# Mutating a minibinder against a halobacterial concanavalin A-like protein

The target is a concanavalin A-like lectin/glucanases superfamily protein from Halobacteria, or possibly one domain of it.

Target sequence: MARYRFEGDLTDTTGDYDLSGSDVTYDSGPEGSQGAFWPGFASADITPIADDEPLTFCYWIQDDGTSSTWDDDLIWKITSENGDQVGTFCTTDGEVFLFTAGDNTMNESETDVLDGQWHHVAFVYEQSEDRMRLYLDGSEEYDIEYTDDLTGMDTTVLMFGNNGSDGWKEYDGGVDDYRFYRRALSAAEISDIAER

Starting binder sequence: HHHFTDEDFDELIRLIRDDPKNSKAIFDRYREKLRRAVYATGDERLQFWFGELEEAAENGYFAKQIHLLWRIRHLIEKLAAQ

Backbone model:
């Protein structure tokens, strides 16, 4: 597990995976908190991800949706030296989705979440069950079959933003209270997290 | 005749994923076939993404190549369903 409150710093409140980075700024977050804002760069080495491990990613995002291109913007990713990657993007249409290297199903949200307000996003990636769930603002957006599994995640780095190393378009917006779990959270757990 | 089939996408993505250090050379084998399929649609977003895919291939950004291939694949499917 890792949790970044982004209250003026890049510390992991679990104590294991503090981010190192540059050019990240802080401004108003949800409900009187602070959030971290990109462009910028932050990363941490994390322990390997098992091939069939269930994963949950929860976070707040904020962007006003004023894009001039059709590029997908990388919000965050977990990358490996010799294996797959997993991460989330937002589209110029205001959609969010989770990407894996072998993805055979686009899983874009139908709801536009880049409307200038803070929105809570939670992806639940159940590799062994072939399922992907997305929750927006604590409510289920979808529950779909998703058959791609991550492999070779032995040398893993969690990254926010991009320092130009792999050509991704940088997310230009806010992230707050980012949580990474090595289990599938329930709908009730996600609802409780999103209400904070 | 201006088709890039599901089998073509499956093969190209698998080859890049299995051998990412050679992703440019792998993409180059399919480049003209995919380009013709994209431009046959007349869709500006597909043409933009294909340009980004060519740039990613030129720079060896294998994960971005895979992502753009999925974007192109899905939009072609969506347009065909209209």
């Amino acid at each position: 597990m890792a949790r970044y409150r982004f209250e003026g710093d890049l510390t992991d409140t679990t104590g294991d995976y503090d981010l190192s980075g540059s050019d990240v700024t802080y401004d108003s977050g949800p409900e009187g908190s602070q959030g971290a804002f990109w462009p910028g760069f932050a990363s941490a080495d994390i322990t390997p991800i098992a091939d069939d491990e269930p994963l949950t990613f929860c976070y707040w995002i904020q962007d006003d949706g004023t894009s001039s291109t059709w590029d997908d913007d990388l919000i965050w990713k977990i990358t490996s030296e010799n294996g797959d990657q997993v991460g989330t993007f937002c589209t110029t249409d205001g959609e969010v989705f989770l990407f894996t290297a072998g993805d055979n199903t686009m899983n874009e949200s139908e709801t536009d979440v880049l409307d200038g307000q803070w929105h809570h996003v939670a992806f639940v990636y159940e590799q062994s069950e072939d399922r992907m769930r997305l929750y927006l603002d604590g409510s289920e957006e979808y529950d779909i079959e998703y058959t791609d599994d991550l492999t070779g995640m032995d040398t893993t780095v969690l990254m926010f933003g991009n320092n130009g190393s792999d050509g991704w378009k940088e997310y230009d917006g806010g992230v707050d209270d980012y949580r990474f779990y090595r289990r599938a959270l329930s709908a009730a757990e996600i609802s409780d997290i999103a209400e904070r | 005749h201006h088709h890039f089939t599901d089998e073509d996408f499956d093969e190209l993505i698998r080859l890049i994923r299995d051998d990412p250090k050679n992703s440019k050379a792998i993409f180059d084998r399919y480049r003209e076939k995919l380009r013709r399929a994209v431009y046959a649609t007349g869709d500006e977003r597909l043409q933009f993404w294909f340009g980004e895919l060519e740039e990613a291939a030129e720079n060896g950004y294998f994960a971005k190549q895979i992502h753009l291939l999925w974007r192109i694949r899905h939009l072609i499917e969506k347009l065909a369903a209209q």

All structures and binding changes here are computed predictions, not lab measurements.

## 1. Position 64

The first trial changes the starting binder from K to R at position 64, in helix 4, and predicted affinity is higher. The lysine hydrogen-bonds to the backbone of target G167 and rests against target G167 and W168. Arginine keeps all that and adds a salt bridge to target D71, despite lying near the positive target K169. Its longer reach and broad charged tip probably let it serve both loops at once. This design becomes the reference.

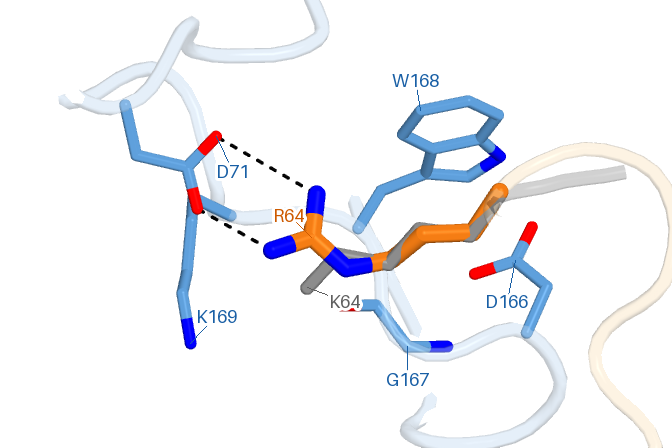
K to R at binder position 64, with the old side chain gray, the new one orange, and target D71, G167, W168 and K169 blue. The close-ups each come from a single predicted structure, whose polar contacts are dashed; the text counts only contacts that most of the models share.

## 2. Positions 44, 45 and 71

This trial combines E to T at position 44 and R to K at position 45, both in helix 3, with R to I at position 71 in helix 4. It ranks far worse, and the model cannot place the binder reliably. In the reference, binder E44 and R45 lean on target W70, while binder R71 forms salt bridges with target D72 and E108. Isoleucine cannot pair with those acids, which is a plausible cost, but the mutations are not tested separately.

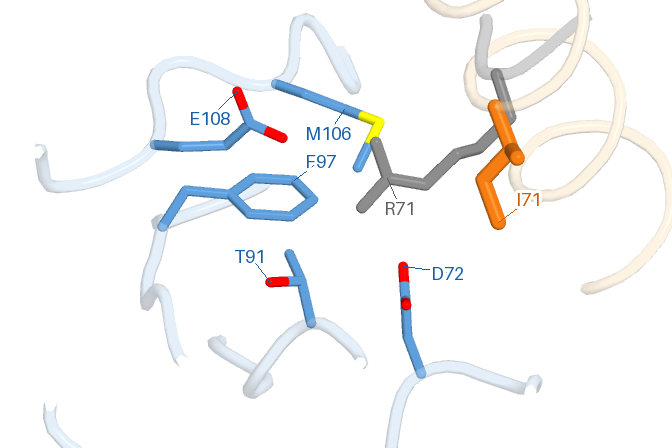
R to I at binder position 71, with target D72, F97, M106 and E108.

## 3. Position 67

With H to M at position 67, in helix 4, the binder comes out ahead in the prediction. The histidine hydrogen-bonds to target D72, but its other neighbours are hydrophobic: target F97, F99, M106 and W168. Methionine gives up the hydrogen bond, keeps those neighbours and also reaches target F89. A flexible, nonpolar side chain seems to suit this aromatic patch better than a polar ring. The mutation joins R64 in the reference.

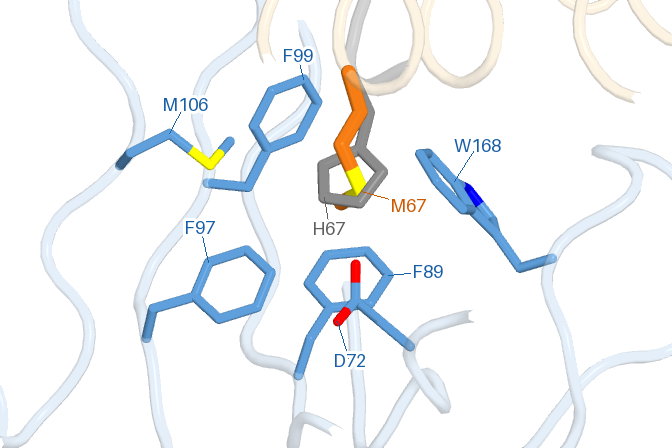
H to M at binder position 67, with target D72, F89, F97, F99, M106 and W168.

## 4. Position 64

Changing R to L at position 64 makes predicted affinity much lower. No trustworthy complex emerges, so leucine's contacts are unknown. Its side chain can supply neither the salt bridge to target D71 nor the hydrogen bond to the backbone of target G167, and hydrophobic bulk beside target W168 is apparently no substitute.

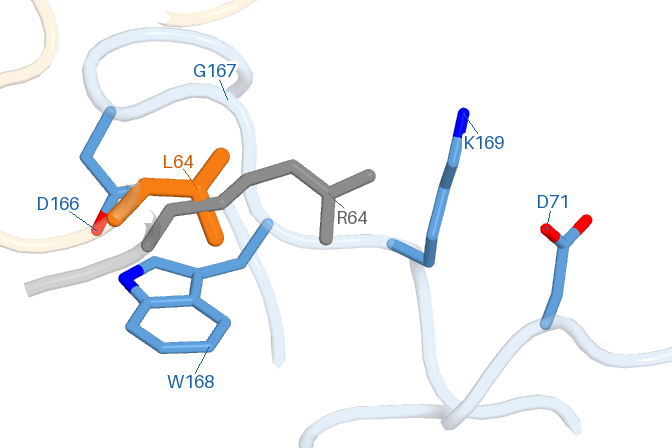
R to L at binder position 64, with target D71, G167 and W168.

## 5. Position 67

The mutation M to Y at position 67 ranks worse. Tyrosine restores the hydrogen bond to target D72 but loses target F89, much like the original histidine. Nearby, binder I66 loses contact with target F99. The likely lesson is that fitting into the hydrophobic patch matters more than bonding to the acid at its edge. M67 stays.

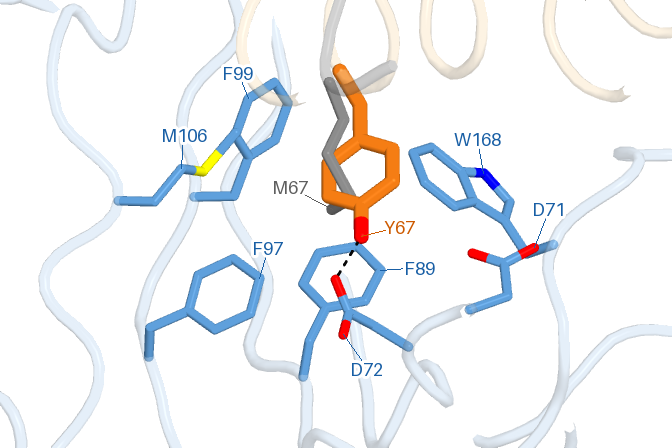
M to Y at binder position 67, with target D72, F89, F97 and F99.

## 6. Position 49

After W to Y at position 49, in helix 3, predicted affinity is about the same. Both residues hydrogen-bond to the backbone of target W70, and tyrosine also lies against that residue. Either aromatic hydrogen-bond donor appears able to do the job, and the reference keeps W49.

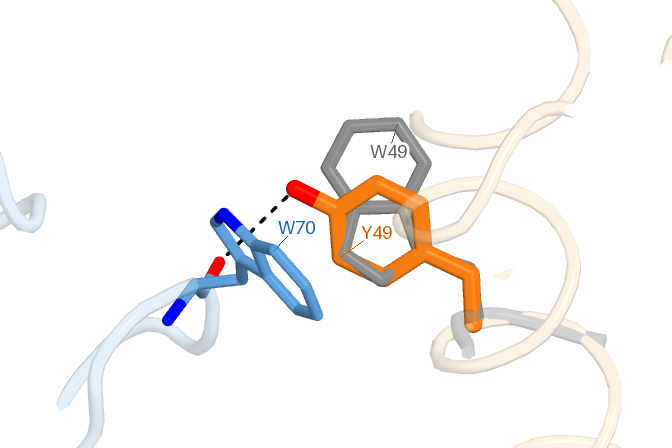
W to Y at binder position 49, with target W70.

## 7. Position 17

Here the mutation is R to M at position 17, in helix 1, and the ranking hardly moves. The arginine looks important, with salt bridges to target D84 and D148 and a hydrogen bond to the backbone of target D149. Methionine loses these and keeps only the contact with target A101 and G102. Perhaps the polar interactions barely repay the cost of stripping water from the charges. The mutation is not carried forward.

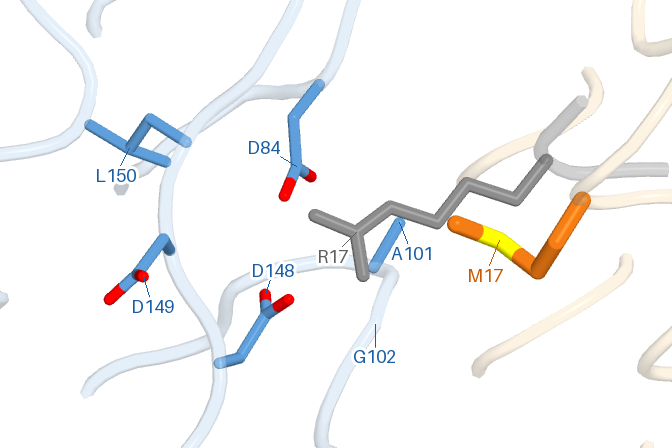
R to M at binder position 17, with target D84, A101, G102, D148 and D149.

## 8. Position 64

A variant with R to N at position 64 comes out far behind in the prediction, and its binding geometry is too uncertain to read. Asparagine can donate hydrogen bonds, but it is short and neutral. Together with leucine, it suggests that the span between target D71 and G167 calls for a long, positive side chain, and that polarity alone is not enough.

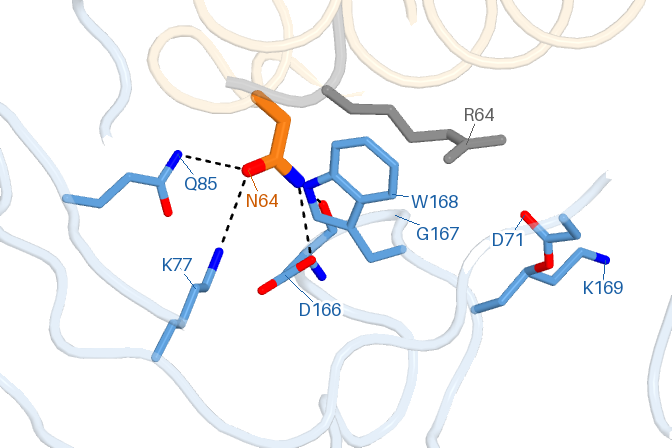
R to N at binder position 64, with target D71, G167, W168 and K169.

## 9. Position 48

Swapping F to W at position 48, in helix 3, leaves predicted affinity essentially unchanged. Phenylalanine sits against target W70, and tryptophan does the same while extending to target D71. There is room for the larger ring but no evident reward, so F48 remains.

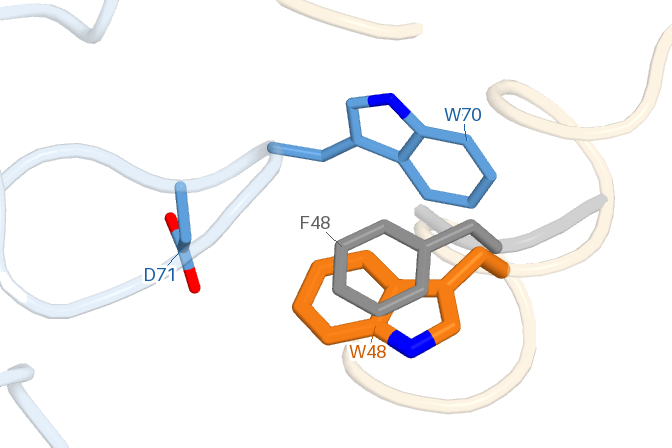
F to W at binder position 48, with target W70 and D71.

## 10. Positions 64, 67 and 70

Helix 4 receives R to K at position 64, M to F at position 67 and W to F at position 70. The combination ranks much worse. Binder K64 lacks the salt bridge to target D71. Binder F67 keeps methionine's hydrophobic partners and also touches target D72. At binder position 70, the smaller ring trades target T105 and M106 for F99 and G102. Lysine already ranked below arginine in trial 1, so it probably contributes, but the effect of either phenylalanine cannot be separated out.

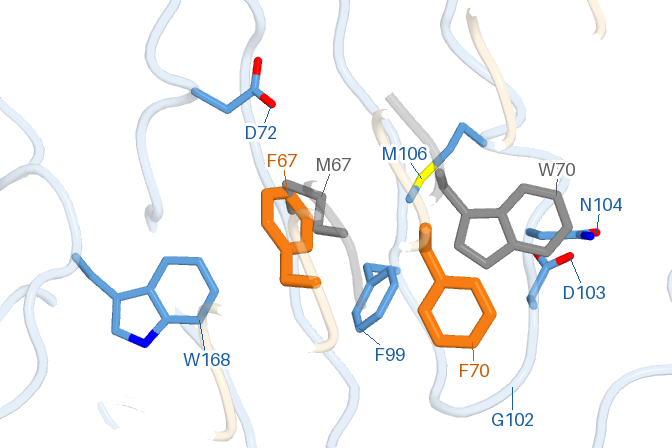
M to F at binder position 67 and W to F at position 70, with target D72, F99, D103, M106 and W168.

## 11. Positions 17, 45 and 66

The mutations are R to E at position 17, R to V at position 45 and I to L at position 66. Predicted affinity is far lower, with no dependable placement of the binder. Glutamate at 17 would face target D84 and D148, and repulsion could hurt where neutral methionine did not. However, the other mutations also alter contacting residues: binder R45 lies against target W70, and binder I66, in helix 4, against target F99 and A101. Any of them could be responsible.

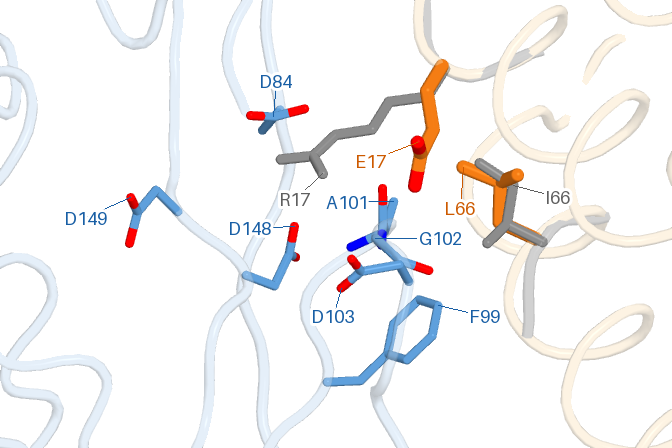
R to E at binder position 17 and I to L at position 66, laid onto the reference's pose, with target D84, F99, A101 and D148.

## 12. Position 45

On its own, R to Y at position 45 puts the design well behind in the prediction. Tyrosine still touches target W70, but the binder shifts. Binder W49 loses its hydrogen bond to the backbone of target W70, and binder E52 loses a salt bridge to target K169. The rigid ring may not fit where the flexible arginine does. Losing a positive charge near an acidic target could also matter.

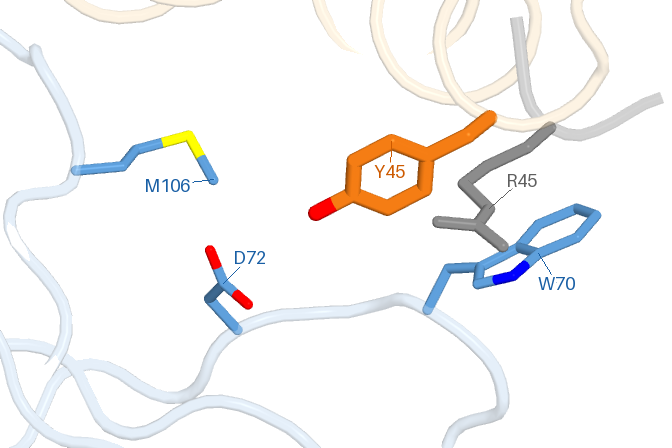
R to Y at binder position 45, with target W70, D72 and M106.

## 13. Position 48

Predicted affinity is lower with F to M at position 48. Methionine still contacts target W70, but binder W49 loses its hydrogen bond to that residue's backbone, and binder R64 no longer presses against target G167. Since tryptophan is tolerated here, an aromatic ring may be what keeps helix 3 seated against the target's tryptophan.

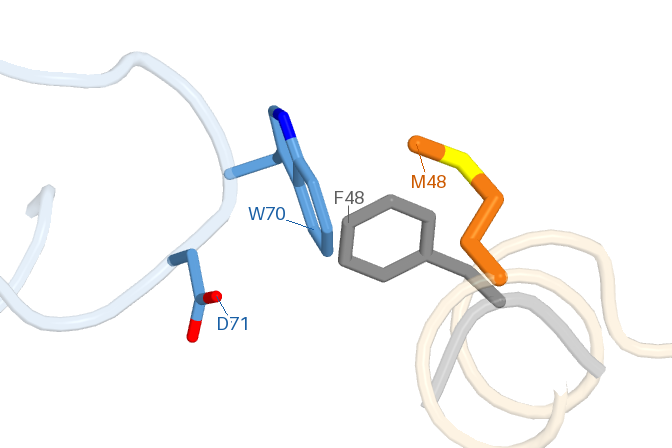
F to M at binder position 48, with target W70 and D71.

## 14. Position 30

The mutation Y to F at position 30, in helix 2, ranks level with the reference. Neither residue makes a consistent contact with the target, so removing the hydroxyl has little to act on at the interface. Y30 is retained.

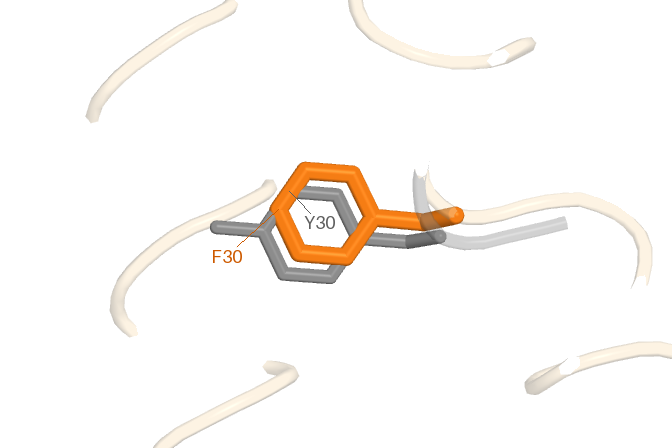
Y to F at binder position 30, with no target residue close enough to draw.

## 15. Positions 62, 64 and 74

This trial makes F to S at position 62, R to E at position 64 and H to M at position 74, all in helix 4. It ranks far worse, and the model settles on no convincing complex. In the reference, binder F62 only grazes target G83 and A101, and binder H74 has no lasting contact. That makes the charge reversal beside target D71 the main suspect, in line with the other substitutions at 64, though it is not isolated here.

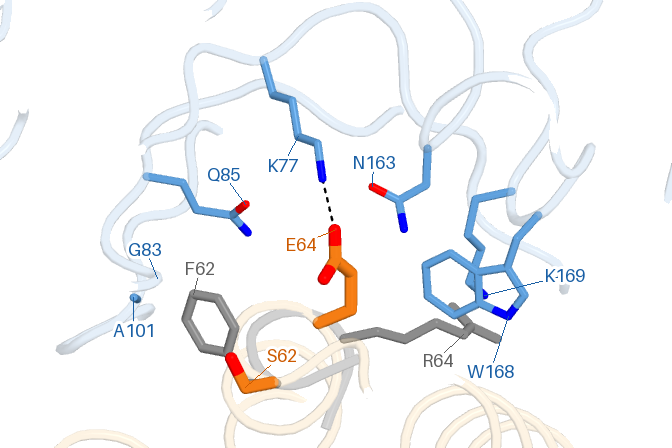
R to E at binder position 64 and F to S at position 62, with target G83, A101, W168 and K169.

## 16. Position 44

With E to V at position 44, the binder comes out behind in the prediction. Both side chains touch target W70, and the contacts do not explain the drop. Valine's branched side chain is less suited to a helix, which is one possible cause. E44 stays.

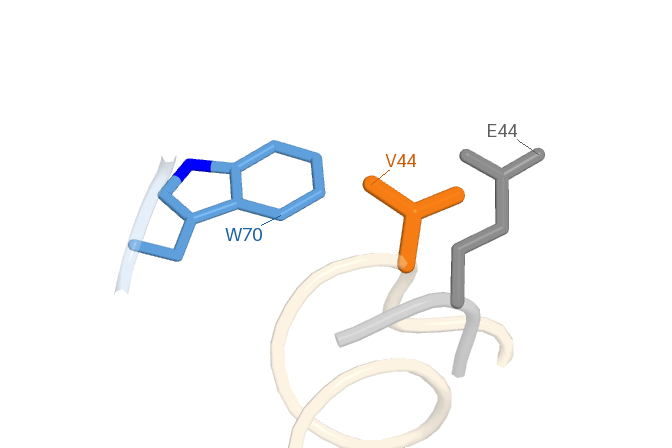
E to V at binder position 44, with target W70.

## 17. Positions 62, 63 and 70

Helix 4 receives F to W at position 62, A to F at position 63 and W to F at position 70. Predicted affinity is higher. Binder W62 lies against target D84, Q85 and A101, where phenylalanine made only glancing contact. Binder A63 touched just target Q85, whereas F63 also reaches target V86, F99, T100, A101 and W168. Binder F70 keeps target D103, N104 and M106, loses T105, and gains F99 and A101.

The larger rings at 62 and 63 plausibly fill space that was unused, but the credit belongs to the set. F70 also appears in the much poorer trial 10, so its own value is unresolved. All three mutations enter the reference.

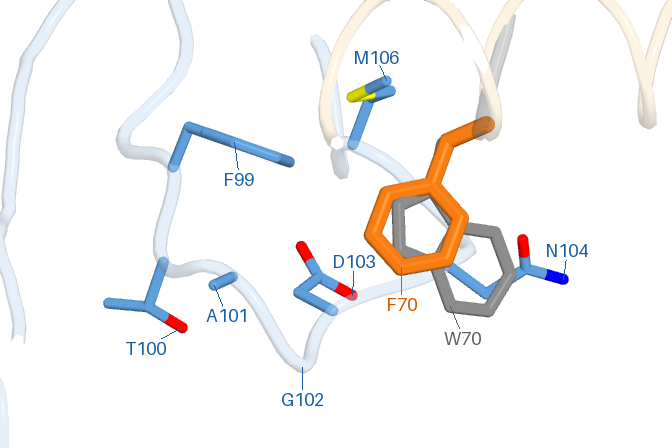
W to F at binder position 70, with target F99, A101, D103, N104 and M106.

## 18. Position 21

Changing K to L at position 21, in a binder loop, makes no real difference to the ranking. Lysine hydrogen-bonds to target N82, while leucine has no stable contact. That peripheral bond seems to contribute little, and the reference keeps K21.

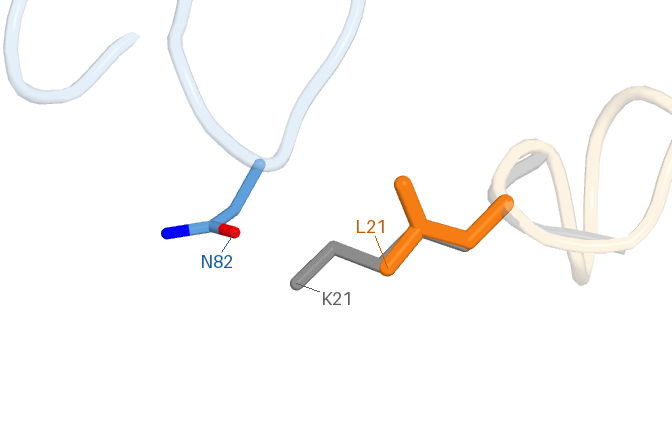
K to L at binder position 21, with target N82.

## The final design

The best design is the one from trial 17. It carries W62, F63, R64, M67 and F70, ranks far better than the start, and has a confidently predicted interface.

Final sequence: HHHFTDEDFDELIRLIRDDPKNSKAIFDRYREKLRRAVYATGDERLQFWFGELEEAAENGYWFRQIMLLFRIRHLIEKLAAQ

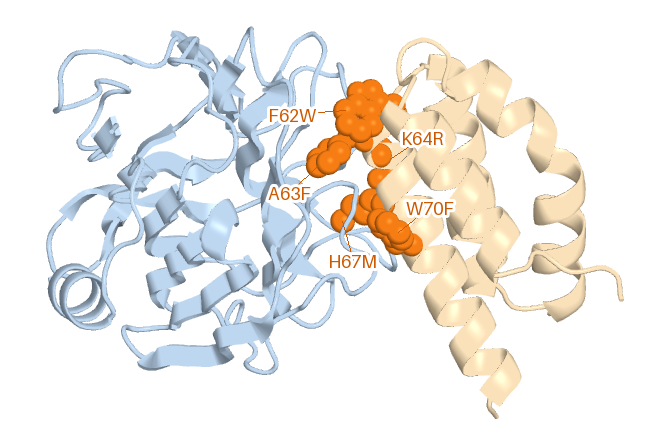
The final complex, with the target pale blue, the binder pale orange and the mutated side chains as orange spheres.

## What this target wants from a binder

The predictions favor a hydrophobic face on helix 4, anchored by a long, positive side chain at binder position 64. Arginine is the best residue tried there, linking target D71 to the backbone of target G167. Position 67 favors methionine against target F89, F97, F99, M106 and W168. Binder W62, F63 and F70 are favored as a group, covering the surface around target Q85, F99 and A101. Binder R71 pairs with target D72 and E108, though it is never tested alone.

Helix 3 holds target W70. The predictions favor an aromatic ring at binder position 48, accept tryptophan or tyrosine at 49, and support keeping E44 and R45. By contrast, the polar contacts of binder R17 and K21 can each be removed at little predicted cost.

The substitutions to avoid, on these predictions, are short or neutral residues at 64, polar rings at 67, tyrosine at 45, methionine at 48 and valine at 44. Acidic residues facing the target's aspartates also look risky, although that evidence comes only from combined mutations.